Substitutions in an antibody Fv modelled against a YopX domain protein

The target was a YopX protein domain-containing protein: MKGDYVKLSEILIGYEKGMYKDGDVFLYQNDTSMQAMLQFGDLVWRDDQVAVSCKNISRDIWAYKERLKNPARYSS

Starting Fv, numbered sequentially along each chain: VH: QVQLVQSGAEVKKPGASVKVSCKASGYTFTYYGIHWVRQAPGQGLEWMGRIFPINDDTKYAPRLQDRVTMTRDTSTSTVYMELSSLRSEDTAVYYCARDGDFSLDYWGQGTTVTVSS VL: DVVMTQSPLSLPVTLGQPASISCKSSQSLLDSYGDNYLNWFQQRPGQSPRRLIYWASDRASGVPDRFSGSGSGTDFTLKISRVEAEDVGVYYCMQNFGYPHTFGQGTRLEIK

Every structure and outcome here reflects a prediction model's view of the interface, not a laboratory measurement.

Round 1 examined VH p.Gly100Phe with VL p.Tyr99Glu. Predicted binding was greatly diminished relative to the starting design, which remained the reference (the best design so far). VH Gly100 had grazed target Tyr5, and VL Tyr99 had grazed target Gln29 and Asp31. The variant could not be placed reliably. A ring may have crowded Tyr5, or the new carboxylate may have been repelled by target Asp31.

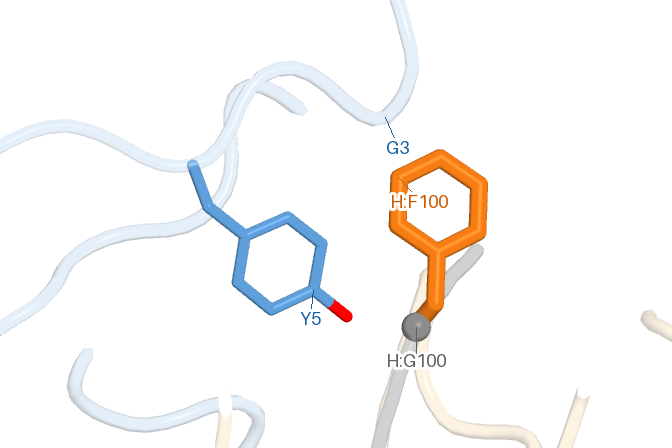
VH p.Gly100Phe laid onto the earlier pose near target Gly3 and Tyr5, with the old residue gray, the new one orange and target residues blue. Only one of the repeated predictions is pictured each time, with dashes for its possible hydrogen bonds; the description keeps to bonds found in a majority of the models.

Round 2 combined VL p.Leu30Gln and VL p.Tyr33Gln. Versus the reference, this variant was predicted to be the stronger binder, and it became the new reference. VL Tyr33 had rested against target Gln35 and Arg46, whereas Gln33 met target Glu66 and hydrogen-bonded to it. Target Lys2 switched its salt bridge from VL Asp58 to VL Asp35. VL position 30 made no lasting contact in either form, although neither substitution can be credited alone.

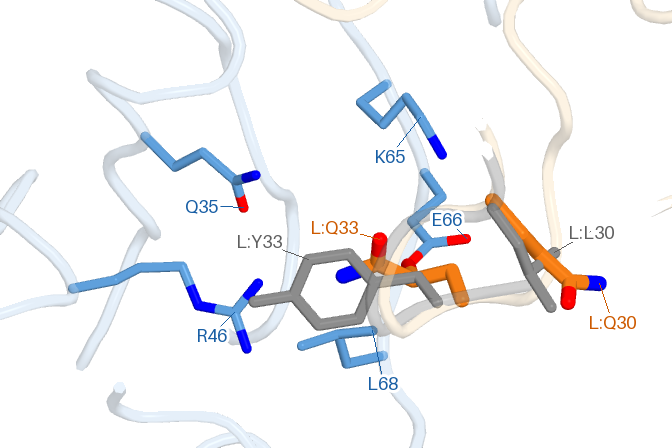
VL p.Tyr33Gln and p.Leu30Gln, with the old binder laid onto the new pose and target Gln35, Arg46, Lys65 and Glu66 shown.

Round 3 introduced VH p.Asp101Asn. Against the reference, it won on predicted affinity and was carried forward. Both residues only brushed target Lys2, Gly3 and Tyr5. Elsewhere, VH Phe102 gained a backbone hydrogen bond with target Asn30 and VL Asp58 regained target Lys2, while contacts with target Asp60 and Leu27 disappeared. Removing a charge while keeping the side chain's size may have helped CDR-H3 settle against the target.

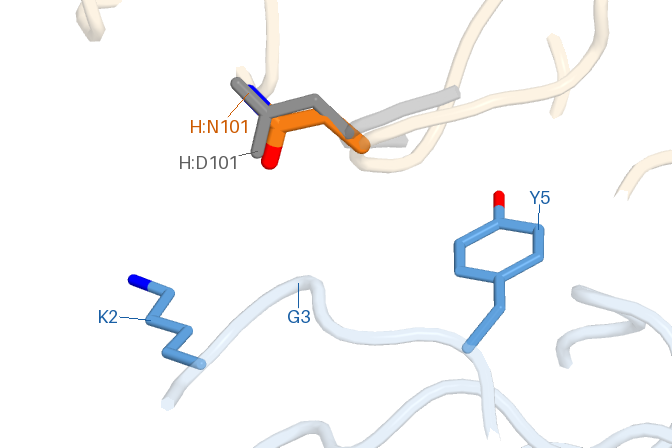
VH p.Asp101Asn beside target Lys2, Gly3 and Tyr5.

Round 4 compared VL p.Gln33Tyr plus VL p.Phe97His with the reference. The computed outcome was positive for binding, and both were kept. VL Gln33, by then hydrogen-bonded to target Lys65, gave way to a tyrosine that again lay against target Gln35 and Arg46. VL His97 kept the backbone hydrogen bond to target Thr32, and VH Phe52 gained packing against target Tyr5 and Ile61. The extra aromatic contact plausibly helped, but each substitution's share was unresolved.

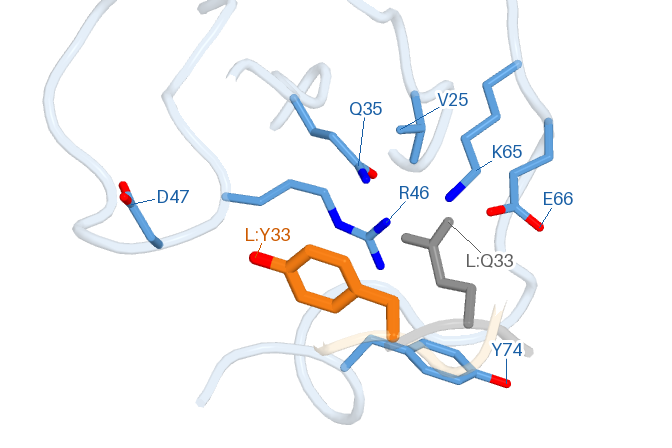
VL p.Gln33Tyr with target Gln35, Arg46, Lys65 and Glu66.

Round 5 tested VH p.Phe52Leu. In the model, this variant seemed to bind far less strongly than the reference, and it was dropped. The CDR-H2 phenylalanine had spanned target Tyr5, Gln29 and Ile61, but leucine reached only Tyr5. The pose shifted, and VH Tyr31 lost its packing along target Tyr5, Val6 and Lys7. The broad ring apparently held the orientation in a way that a smaller, branched side chain could not.

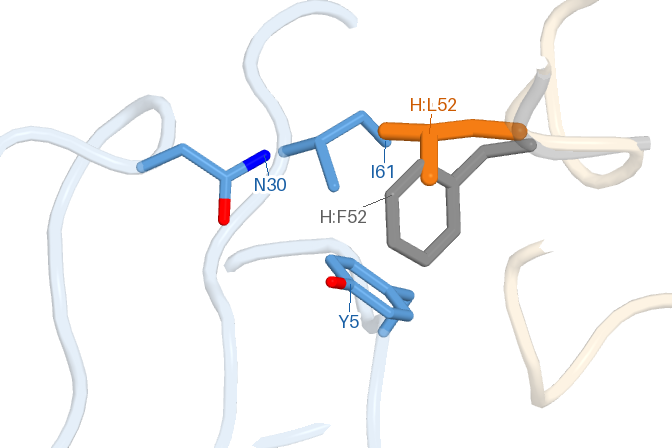
VH p.Phe52Leu near target Tyr5, Asn30 and Ile61, with the old binder laid onto the new pose.

Round 6 paired VH p.Tyr32Glu with VL p.Tyr99Met. Their predicted effect was to reduce binding, so the reference stood. In CDR-H1, Glu32 still lay against target Tyr5, while VL Met99 kept only a faint contact with target Asp31. VH Asn101 lost a backbone hydrogen bond to target Gly3. Glutamate may be a poorer neighbour for an aromatic ring than tyrosine, though the methionine could also have contributed.

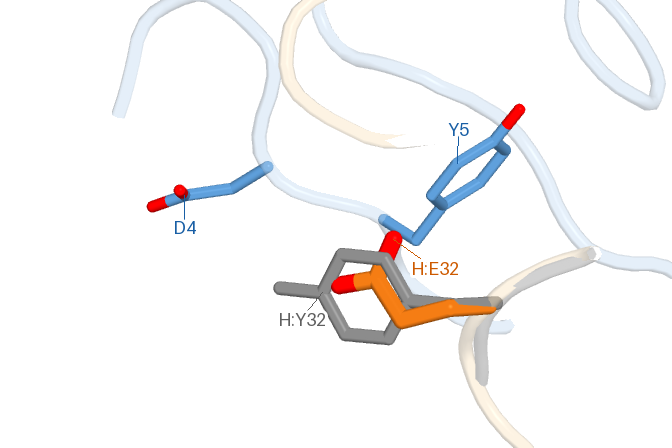
VH p.Tyr32Glu beside target Asp4 and Tyr5.

Round 7 examined VH p.Asp99Tyr. Modelled binding was sharply diminished, and the reference was retained. This CDR-H3 aspartate had hydrogen-bonded to target Tyr5 and Asn30, and with tyrosine no dependable pose emerged. The much larger side chain probably could not reproduce those bonds in the same space.

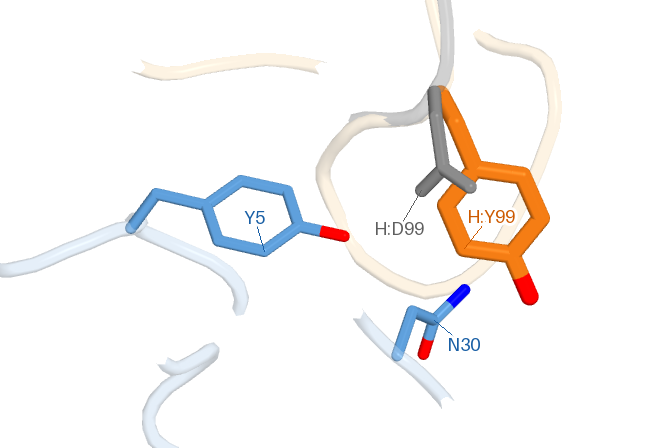
VH p.Asp99Tyr laid onto the earlier pose near target Tyr5 and Asn30.

Round 8 tested VH p.Asp99Leu. Versus the reference, it was predicted to be much the weaker binder and was discarded. Its placement was also uncertain. Leucine is close to aspartate in size, but its side chain cannot hydrogen-bond to target Tyr5 or Asn30, suggesting that this position needed polar chemistry as well as fit.

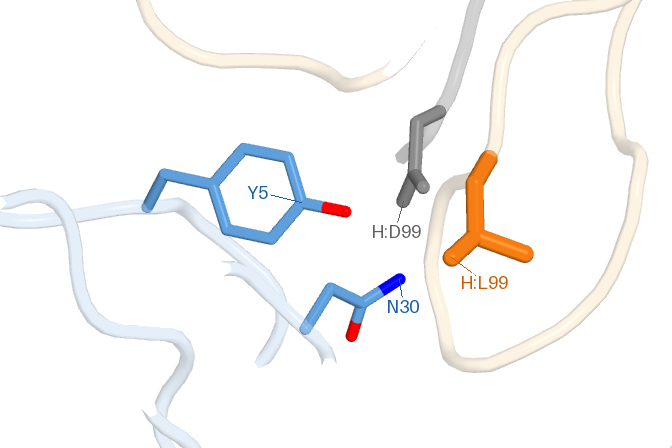
VH p.Asp99Leu beside target Tyr5 and Asn30.

Round 9 combined VH p.Asn55Asp and VH p.Asn101Asp. The variant lost heavily on predicted affinity, leaving the reference unchanged. VH Asn55 in CDR-H2 had hydrogen-bonded to target Tyr28 and Gln29, and the VH Asn101 backbone had paired with that of target Gly3. No trustworthy pose remained. The pair added two negative charges and removed two amide donors. It also reversed round 3, so the loss could not be assigned to position 55 alone.

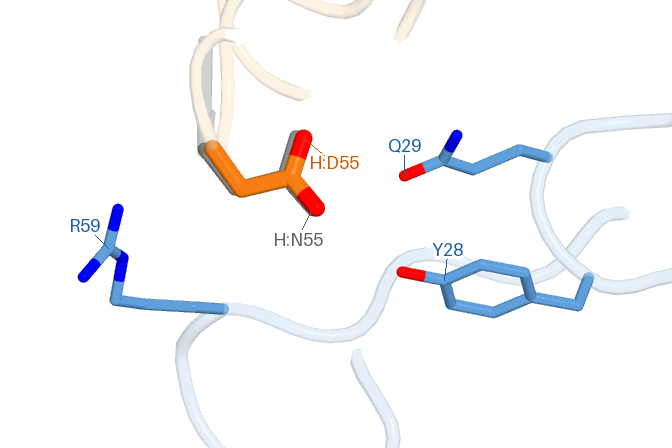
VH p.Asn55Asp laid onto the earlier pose near target Tyr28, Gln29 and Arg59.

Round 10 compared VL p.Tyr99Phe with the reference. The computed outcome was about flat for binding, and the substitution was not adopted. The CDR-L3 tyrosine had skimmed target Gln29 and Asp31, and phenylalanine still skimmed the latter. The hydroxyl therefore appeared to contribute little.

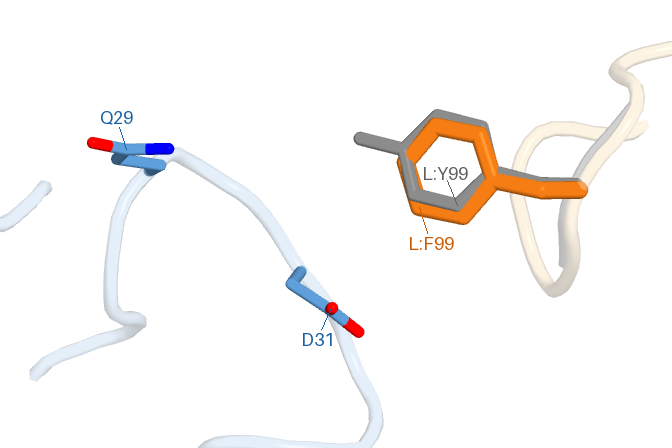
VL p.Tyr99Phe beside target Gln29 and Asp31.

Round 11 paired VH p.Phe52Thr with VL p.Asp31Tyr. As modelled, the variant seemed to bind far less strongly than the reference and was set aside. VH Phe52 had covered target Tyr5, Gln29 and Ile61, while VL Asp31 had formed a hydrogen bond with target Gln35 and a salt bridge with target Lys65. The model found no convincing arrangement, which could reflect loss of the ring, the charge or both.

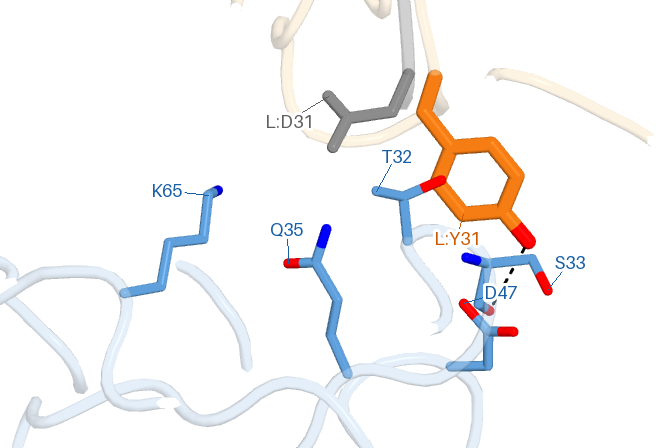
VL p.Asp31Tyr with target Thr32, Gln35, Asp47 and Lys65.

Round 12 introduced VH p.Ile54Phe. Its predicted effect was to reduce binding severely, and the reference stayed. The CDR-H2 isoleucine had nestled against target Lys7, Arg59 and Ile61, whereas the variant had no well-defined pose. A rigid ring may have been the wrong shape for that surface.

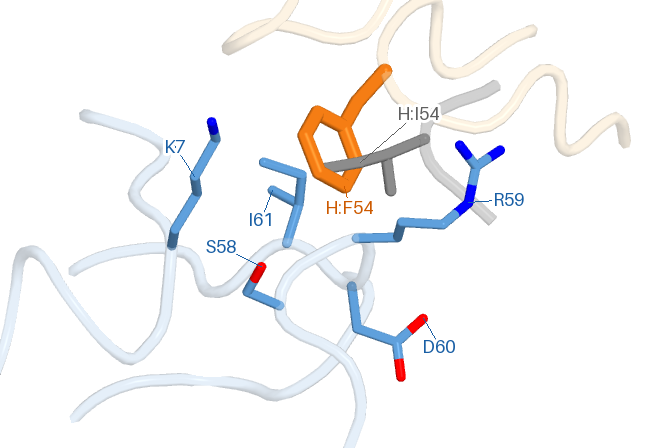
VH p.Ile54Phe among target Lys7, Arg59, Asp60 and Ile61.

Round 13 examined VH p.Ile54Leu with VL p.Tyr99Phe. Predicted binding was greatly diminished, and neither was kept. VH Leu54 retained isoleucine's three partners, and VL Phe99 made no stable contact. Hydrogen bonds shifted, with those from VH Asn55 to target Tyr28 and VH Asn101 to target Gly3 lost and others gained, and VH Phe52 left target Tyr5. Because VL p.Tyr99Phe alone had been neutral, leucine was the likely cause, perhaps through its different branching. The contacts did not explain so large a drop.

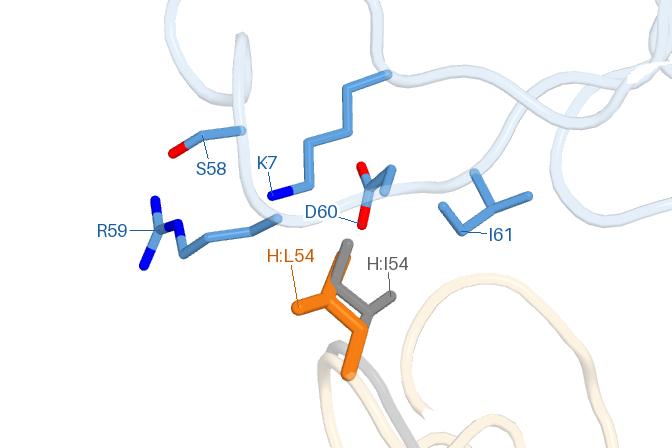
VH p.Ile54Leu among target Lys7, Arg59, Asp60 and Ile61.

Round 14 combined VH p.Asn55Asp and VL p.Tyr33Thr. Versus the reference, this variant was predicted to be by far the weaker binder and was rejected. It could not be positioned with confidence. Aspartate may have disrupted the VH Asn55 bonds to target Tyr28 and Gln29, and threonine may have been too short to cover target Gln35 and Arg46. Neither substitution was tested alone.

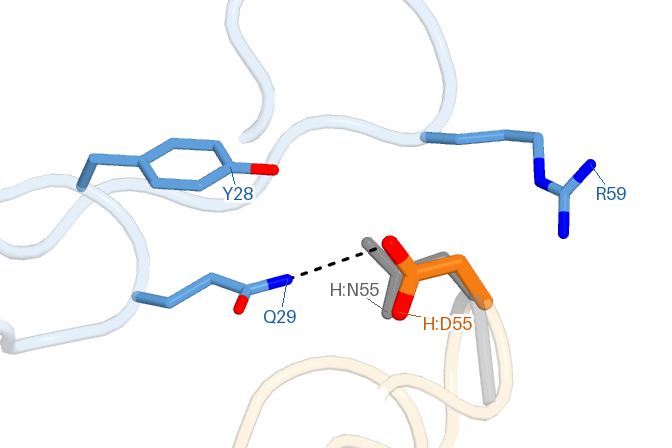
VH p.Asn55Asp beside target Tyr28, Gln29 and Arg59.

Round 15 compared VH p.Gly100Leu with the reference. The computed outcome was strongly negative for binding, so glycine stayed. Glycine had made only glancing contact with target Tyr5, yet leucine left no reliable pose. Consistent with round 1, CDR-H3 may have lacked room for a bulky side chain here or needed glycine's backbone freedom.

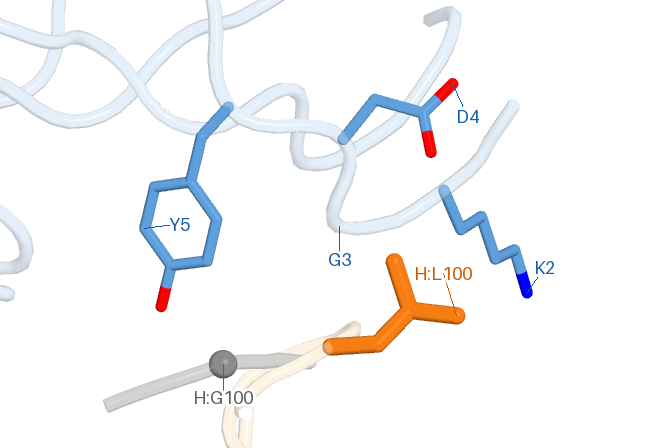
VH p.Gly100Leu beside target Lys2, Gly3, Asp4 and Tyr5.

The best design overall was the round 4 variant, which differed from the start by VH p.Asp101Asn, VL p.Leu30Gln and VL p.Phe97His. It was predicted to bind far better than the start, with a confidently modelled interface.

Its sequence was: VH: QVQLVQSGAEVKKPGASVKVSCKASGYTFTYYGIHWVRQAPGQGLEWMGRIFPINDDTKYAPRLQDRVTMTRDTSTSTVYMELSSLRSEDTAVYYCARDGNFSLDYWGQGTTVTVSS VL: DVVMTQSPLSLPVTLGQPASISCKSSQSLQDSYGDNYLNWFQQRPGQSPRRLIYWASDRASGVPDRFSGSGSGTDFTLKISRVEAEDVGVYYCMQNHGYPHTFGQGTRLEIK

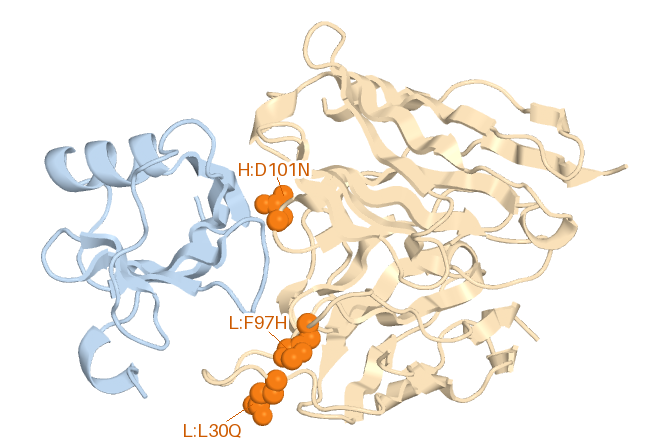
The whole final complex, with the target pale blue, the binder pale orange and side chains that differ from the start as orange spheres.

For this target, the predictions favored aromatic VH Tyr31, Tyr32 and Phe52 around target Tyr5, with branched VH Ile54 against target Lys7, Arg59 and Ile61. They favored short hydrogen-bonding side chains at VH Asn55 and Asp99, facing target Tyr28 to Asn30, and neutral asparagine at VH 101. In the preferred model, VH Phe102 and VL Trp55 lay against target Lys2 and Lys65, whose charges were met by VL Asp31, Asp35 and Asp58, while VL Tyr33 covered target Gln35 and Arg46. Most of those contacts were not tested individually. VL 99 tolerated phenylalanine. The predictions argued against bulk at VH 100, leucine or tyrosine at VH 99, losing the ring at VH 52, reshaping VH 54 and aspartate at VH 101. Acidic residues at VH 32 and 55 also looked unfavorable, though only in paired substitutions.